Q: The target is the EcoEI R protein C-terminal domain-containing protein from Streptomyces: MPEQNESGHKLAGRLYATMRVLKSLTEPSGPKPAGDEELTGQDSPRERVQALKLDLFNDLVATVQKGRHAKAVDEMFRAMPALVPRQSVAFDKNLGERGLAEFNAGYRAQLADLKEAFPELVE

The starting design is a 64-residue minibinder: MKKIIKKLIKFLKKQFNKIFDLFDEITKNGGDDDDYEKLKSEFAGFEENFDELKILIKKERRKQ

In silico complex, binder last:
């Protein structure tokens, strides 16, 4: 599990990365999540996560129906509750310089962890 | 796809939406330990039923 003392912004970044990788599973030949897809100061983390959520269920079902990535799906989805920040400010628009840096650090750290565990899913 | 698989997918979608409704509430208003434990419990319930879906789909594929 991620450390208990990680900031809410960093946890939100980890959650975002996990959701992006899960969404990419229906497009095995499509672009894979990478570090250059970090947020900028004008992005809304909440809107980005909400957009991924809308299709995530259908993507998970499609992946199971095709018989691909069952272990990766199980591990990533099982890990998601620990990545949910308790602080409401973690997903606010206009995170500020420090919040954005923490969010993107979480994003990069999670992609690195997922690349180590599932190299075929991350660039 | 069998009727049982379709019904399980519909049920799983309801569980998924419930999870993310709770997620939205926690991330908008803050959450306490009870809210977080409920979220963990809902994820666990979904995962259990999703594992059943995997099993049923594998069985259906073997009938070819």
């Amino acid at each position: 599990m991620p450390e208990q003392n990680e900031s809410g912004h960093k946890l939100a970044g980890r959650l975002y990365a996990t959701m992006r990788v899960l969404k990419s599973l229906t497009e095995p030949s499509g672009p894979k999540p990478a570090g250059d897809e970090e947020l900028t100061g004008q992005d809304s983390p909440r809107e980005r996560v909400q957009a991924l959520k809308l299709d995530l269920f259908n993507d998970l079902v499609a992946t199971v129906q095709k018989g691909r990535h069952a272990k990766a799906v199980d591990e990533m989805f099982r890990a998601m509750p620990a990545l949910v920040p308790r602080q409401s400010v973690a997903f606010d628009k206009n995170l500020g310089e420090r919040g954005l840096a923490e969010f993107n650090a979480g994003y990069r750290a999670q992609l690195a962890d997922l690349k180590e565990a599932f190299p075929e899913l991350v660039e | 796809m069998k009727k049982i698989i379709k019904k399980l997918i519909k049920f799983l979608k309801k569980q998924f939406n419930k999870i993310f409704d709770l997620f939205d509430e926690i991330t908008k208003n803050g959450g306490d330990d009870d809210d977080y434990e409920k979220l963990k419990s809902e994820f666990a319930g979904f995962e259990e039923n999703f594992d059943e879906l995997k099993i049923l789909i594998k069985k259906e594929r073997r009938k070819q």

How does it sit?

A: Its two helices lie against a largely helical surface. Binder F16, F20, F43 and F46 cover a hydrophobic patch around target F57, F77 and M80, with polar contacts on either side. All structures and binding effects here are computed and would need experiments to confirm them.

Q: Call the best design so far the template. What do the changes T27V and L39Y do?

A: Computed binding stays about level, so neither is kept. Valine lacks threonine's hydroxyl and trades hydrogen bonding with target R46 for contact with target P85, S88 and V89. The larger Y39 still touches target V84 and also reaches P81.

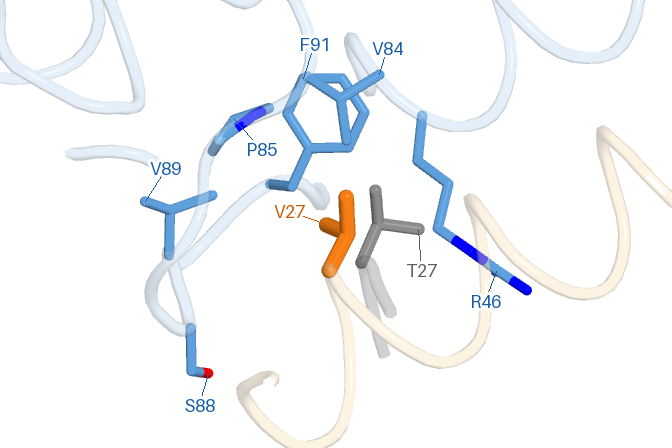
T27V, with the old side chain gray, the new one orange, and target residues including R46, P85 and S88 blue. In every panel, a dashed line is a polar contact in that particular model; the text follows the consensus of the predictions, so the two can differ.

Q: What about D51R, K54V and K63L?

A: This design comes out ahead in the prediction and becomes the template. D51R removes a negative charge beside target D74, though it puts a positive one near target R78. K54V exchanges a salt bridge to target D74 for packing against A70. Binder position 63 has no lasting contact either way. Relieved repulsion may help, but no change is isolated.

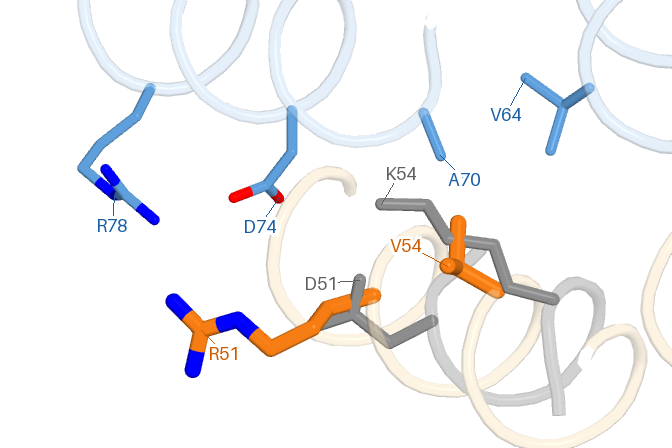
K54V and D51R with target V64, A70, D74 and R78.

Q: And F23M with E52L?

A: The predicted effect is about neutral, and the template stays. Flexible methionine preserves the ring's contacts with target L15 and V84 but loses F91. Binder position 52 remains outside the interface.

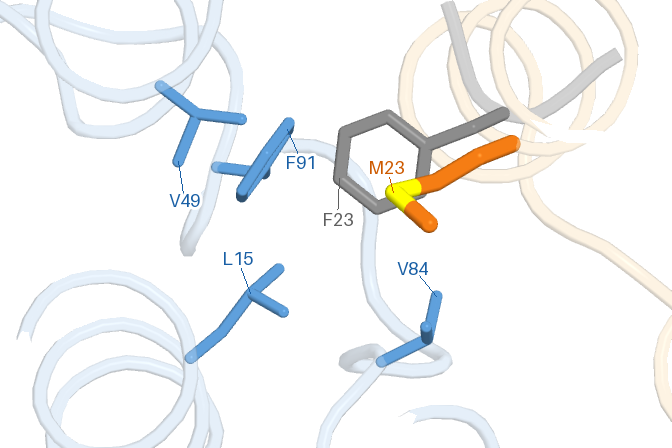
F23M with target L15, V49, V84 and F91.

Q: How do K28N and D33H fare?

A: Predicted binding hardly moves, so both are dropped. N28 rests against target R46, which the lysine only grazed. H33 loses the aspartate's faint contact with target R86, perhaps too marginal here to matter.

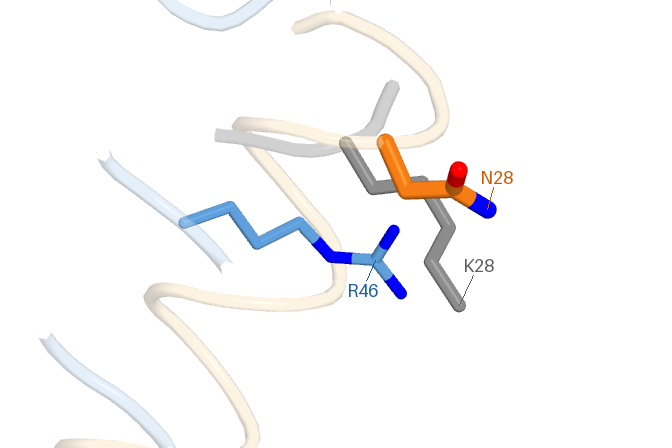
K28N with target R46.

Q: What happens with L12M and L39Y?

A: The modelled interaction gets stronger, and both join the template. M12 lies against target F57, as leucine did. Y39 again adds target P81 to its V84 contact, and aromatic rings often sit well against proline. Binder F50 and R51 also gain contact with target D74. L39Y brought no net gain alongside T27V, so its value may depend on context.

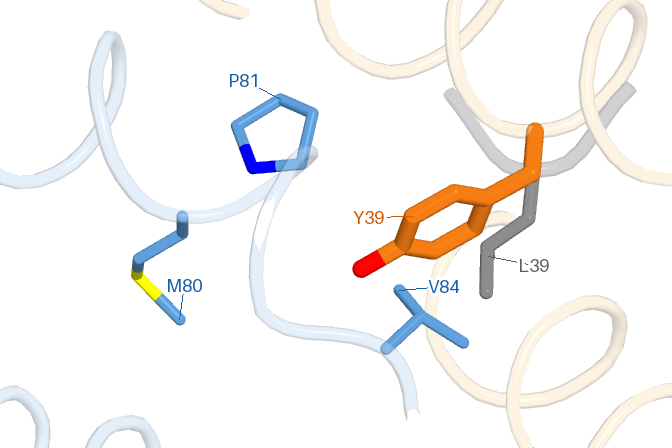
L39Y with target M80, P81 and V84.

Q: What do F16Y and D24E give?

A: They roughly tie with the template in the prediction and are not kept. Y16 hydrogen-bonds to the backbone of target K53 but loses L56. The longer E24 retains the salt bridge to target R46 and adds a hydrogen bond to Q50. Polar groups must shed water to pair up, which may cancel the benefit.

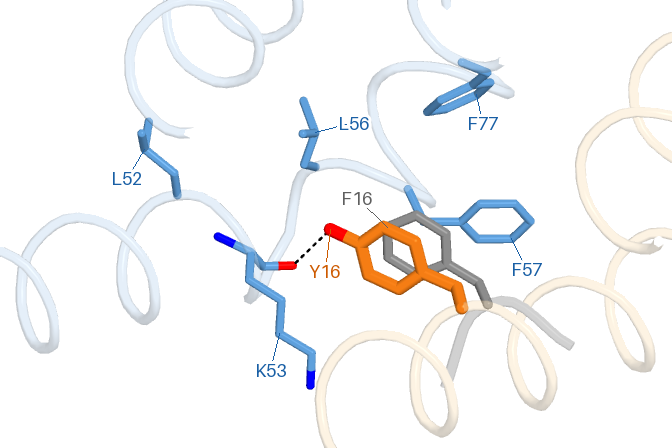
F16Y with target K53, L56, F57 and F77.

Q: And M12R with F43Y?

A: Computed binding goes down sharply, so the template stands. R12 still meets target F57, but brings a charge to a hydrophobic contact. Y43 keeps the ring's packing and hydrogen-bonds to the backbone of target F77, while binder F50 shifts from target V64 and D74 to F57. Burying polar groups could be the cost.

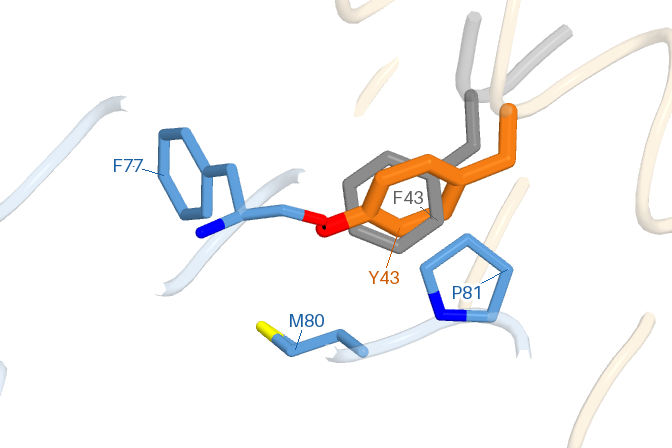
F43Y with target F77, M80 and P81.

Q: What about M12L, F43V and F46I?

A: This design is predicted to bind far worse and is set aside. L12 still touches target F57. However, V43 only brushes target P81, where phenylalanine covered F77, M80 and P81, and I46 keeps target F77 but loses F57. Shrinking both rings probably leaves the patch poorly filled.

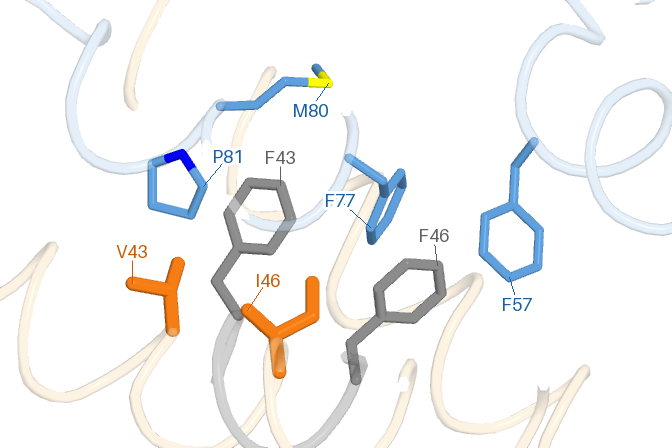
F43V and F46I with target F57, F77, M80 and P81.

Q: How do F16V, G30N and D33P turn out?

A: The predicted effect is strongly negative, and none is kept. The small V16 holds target F57 but no longer reaches K53 or L56. N30, like the glycine, only skims the target loop around S88. P33 removes this template's salt bridge to target R86. Lost packing and lost charge pairing may both contribute.

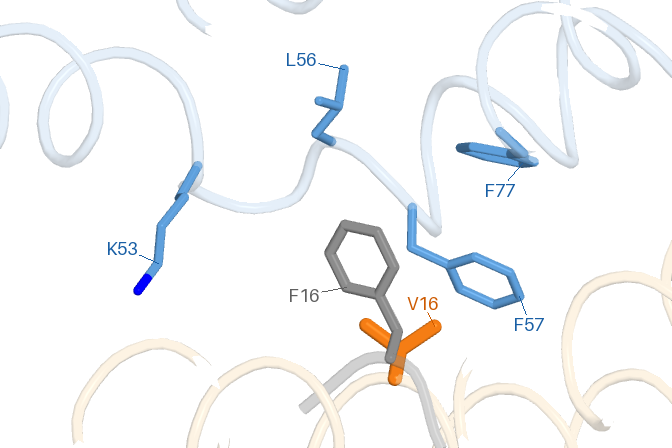
F16V with target K53, L56, F57 and F77.

Q: What follows from F20L and F43K?

A: The design falls far behind the template in the prediction and is discarded. Binder F20 had covered target M19 and K53, and binder F43 had covered target F77, M80 and P81. The new binder cannot be placed reliably, so its contacts are unknown. A lysine charge on that nonpolar surface is a plausible problem.

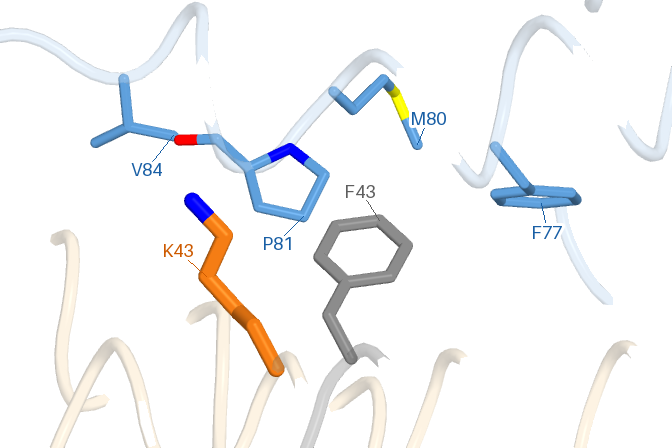
F43K with target F77, M80, P81 and V84.

Q: And I5L with L53Q?

A: The modelled interaction gets much weaker, leaving the template unchanged. I5 and L53 only grazed target Q65 and V61, respectively, yet the new design has no dependable placement. Those contacts don't explain the loss; L53 might support the binder's own fold.

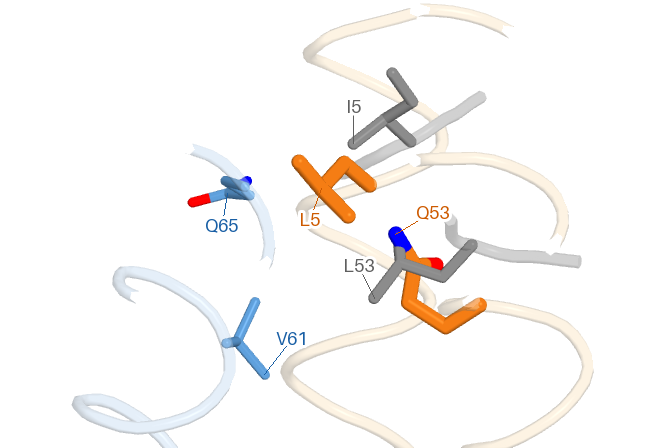
I5L and L53Q with target V61 and Q65.

Q: What do F43N and E47I do?

A: Computed binding goes up, making this the template. N43 gives up ring packing on target F77 and M80, but keeps P81 and hydrogen-bonds to the F77 backbone. I47 still lies against target F77 and R78, shedding both glutamate's salt bridge to R78 and its repulsion with D74. Binder F16 also regains target F77. Removing an acid near target D74 may again help, though the two changes cannot be separated.

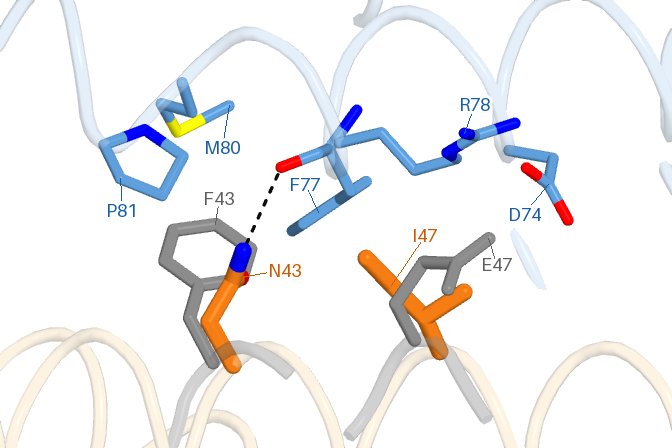
E47I and F43N with target D74, F77, R78 and P81.

Q: What about G30D, F46Y and L53F?

A: Predicted binding drops steeply, so none carries forward. D30 hydrogen-bonds to target S88, which glycine hardly reached. Y46 leaves target F57 and F77 for P81, while F53 meets target F57 and V61, where leucine had no lasting contact. Binder Y36 loses its hold on target P81. The new contacts seem to displace more useful ones.

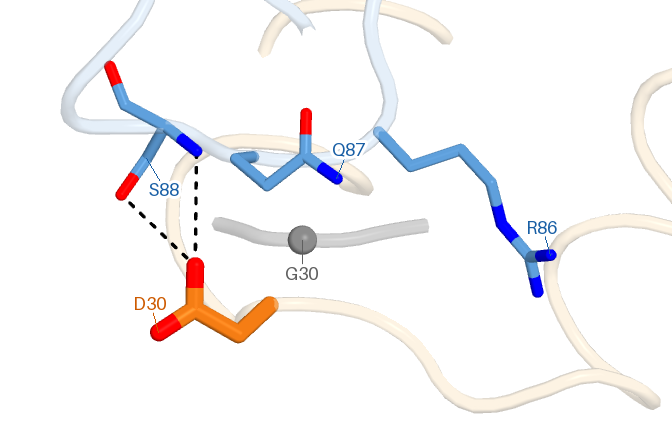
G30D with target R86, Q87 and S88.

Q: How does T27V fare with L53F?

A: The pair is predicted to bind worse, and the template holds. V27 keeps target F91 but swaps the hydrogen bond to R46 for contacts with P85 and S88. F53 now lies against target V64 and Q65, while binder I57 loses target V64 and binder R61 loses its hydrogen bond to target K66. The ring may crowd its neighbours.

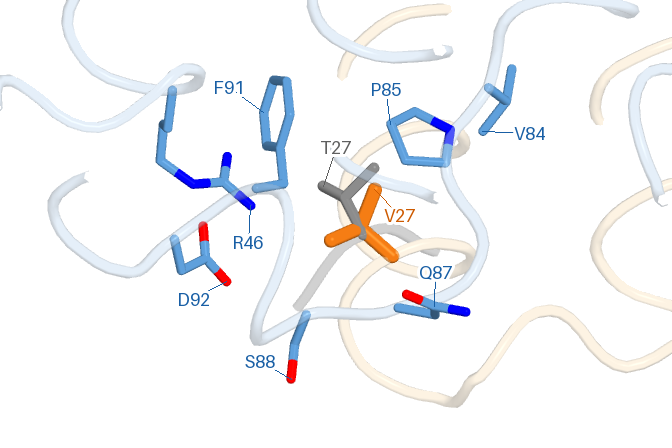
T27V with target R46, P85, S88 and F91.

Q: And L22N with G30D?

A: This design comes out far behind in the prediction and is dropped. Binder position 22 makes no steady target contact before or after. D30 again bonds to target S88, while binder Y36 and K40 lose packing against target P81. Replacing glycine may strain the binder's loop, or asparagine may destabilize its first helix.

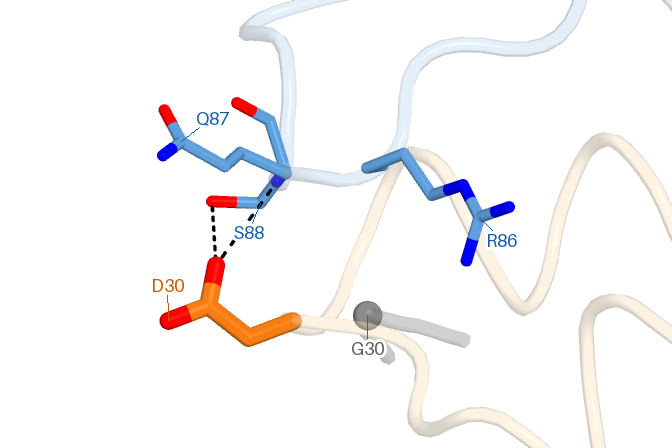
G30D beside target R86, Q87 and S88.

Q: What happens with F46Y, L53F and R61K?

A: The modelled interaction weakens greatly, so the template stays. The binder shifts on the target. Y46 again abandons target F57 and F77 for P81, and F53 moves onto target F57 and V61. K61 touches target Q65, losing arginine's hydrogen bond to the K66 backbone. The tyrosine hydroxyl may fit poorly in the hydrophobic patch, but F46Y never appears without L53F.

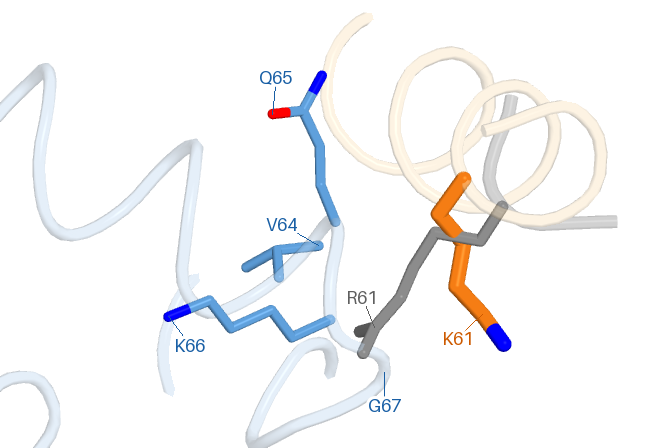
R61K, with the old binder laid onto the new pose, beside target V64, Q65, K66 and G67.

Q: Which design is best overall?

A: The one carrying L12M, L39Y, F43N, E47I, D51R, K54V and K63L. It is predicted to bind far better than the start, with a confidently modelled interface.

Its sequence is: MKKIIKKLIKFMKKQFNKIFDLFDEITKNGGDDDDYEKYKSENAGFIENFRELVILIKKERRLQ

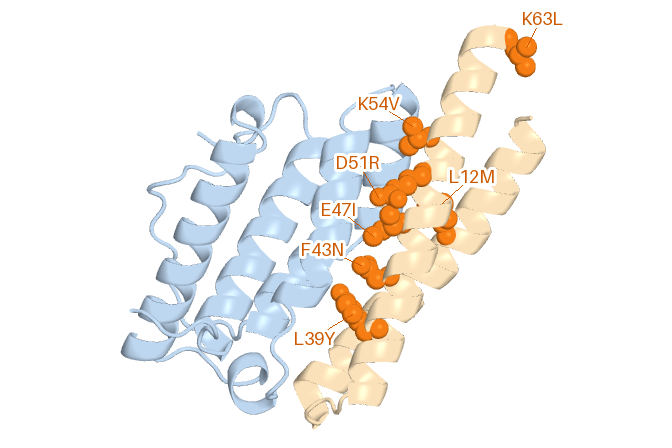
The final complex, with the target pale blue, the binder pale orange and side chains that differ from the start as orange spheres.

Q: What does this target want from a binder?

A: The predictions favor a hydrophobic centre, with binder F16 and F46 over target F57 and F77, flanked by I9, M12, F20 and F50 on the binder. They also favor tyrosines at binder 36 and 39 around target P81, and nonpolar side chains at binder 47 and 54. Near target D74 they prefer no acids, and binder R51 ends up forming a salt bridge there. Binder position 23 tolerates methionine, and 43 accepts a backbone-bonding asparagine, at least alongside I47. At the rim, binder D24 and T27 pair with target R46, binder D33 with target R86, and binder R61 with the backbone of target K66.

Because the changes come in groups, the warnings are inferences: avoid positive charges at binder 12 and 43, shrinking the rings at 16, 20 and 46, tyrosine at 46, and replacing G30 or L53. An extra hydrogen bond does not reliably raise predicted binding, especially when established packing is lost with it.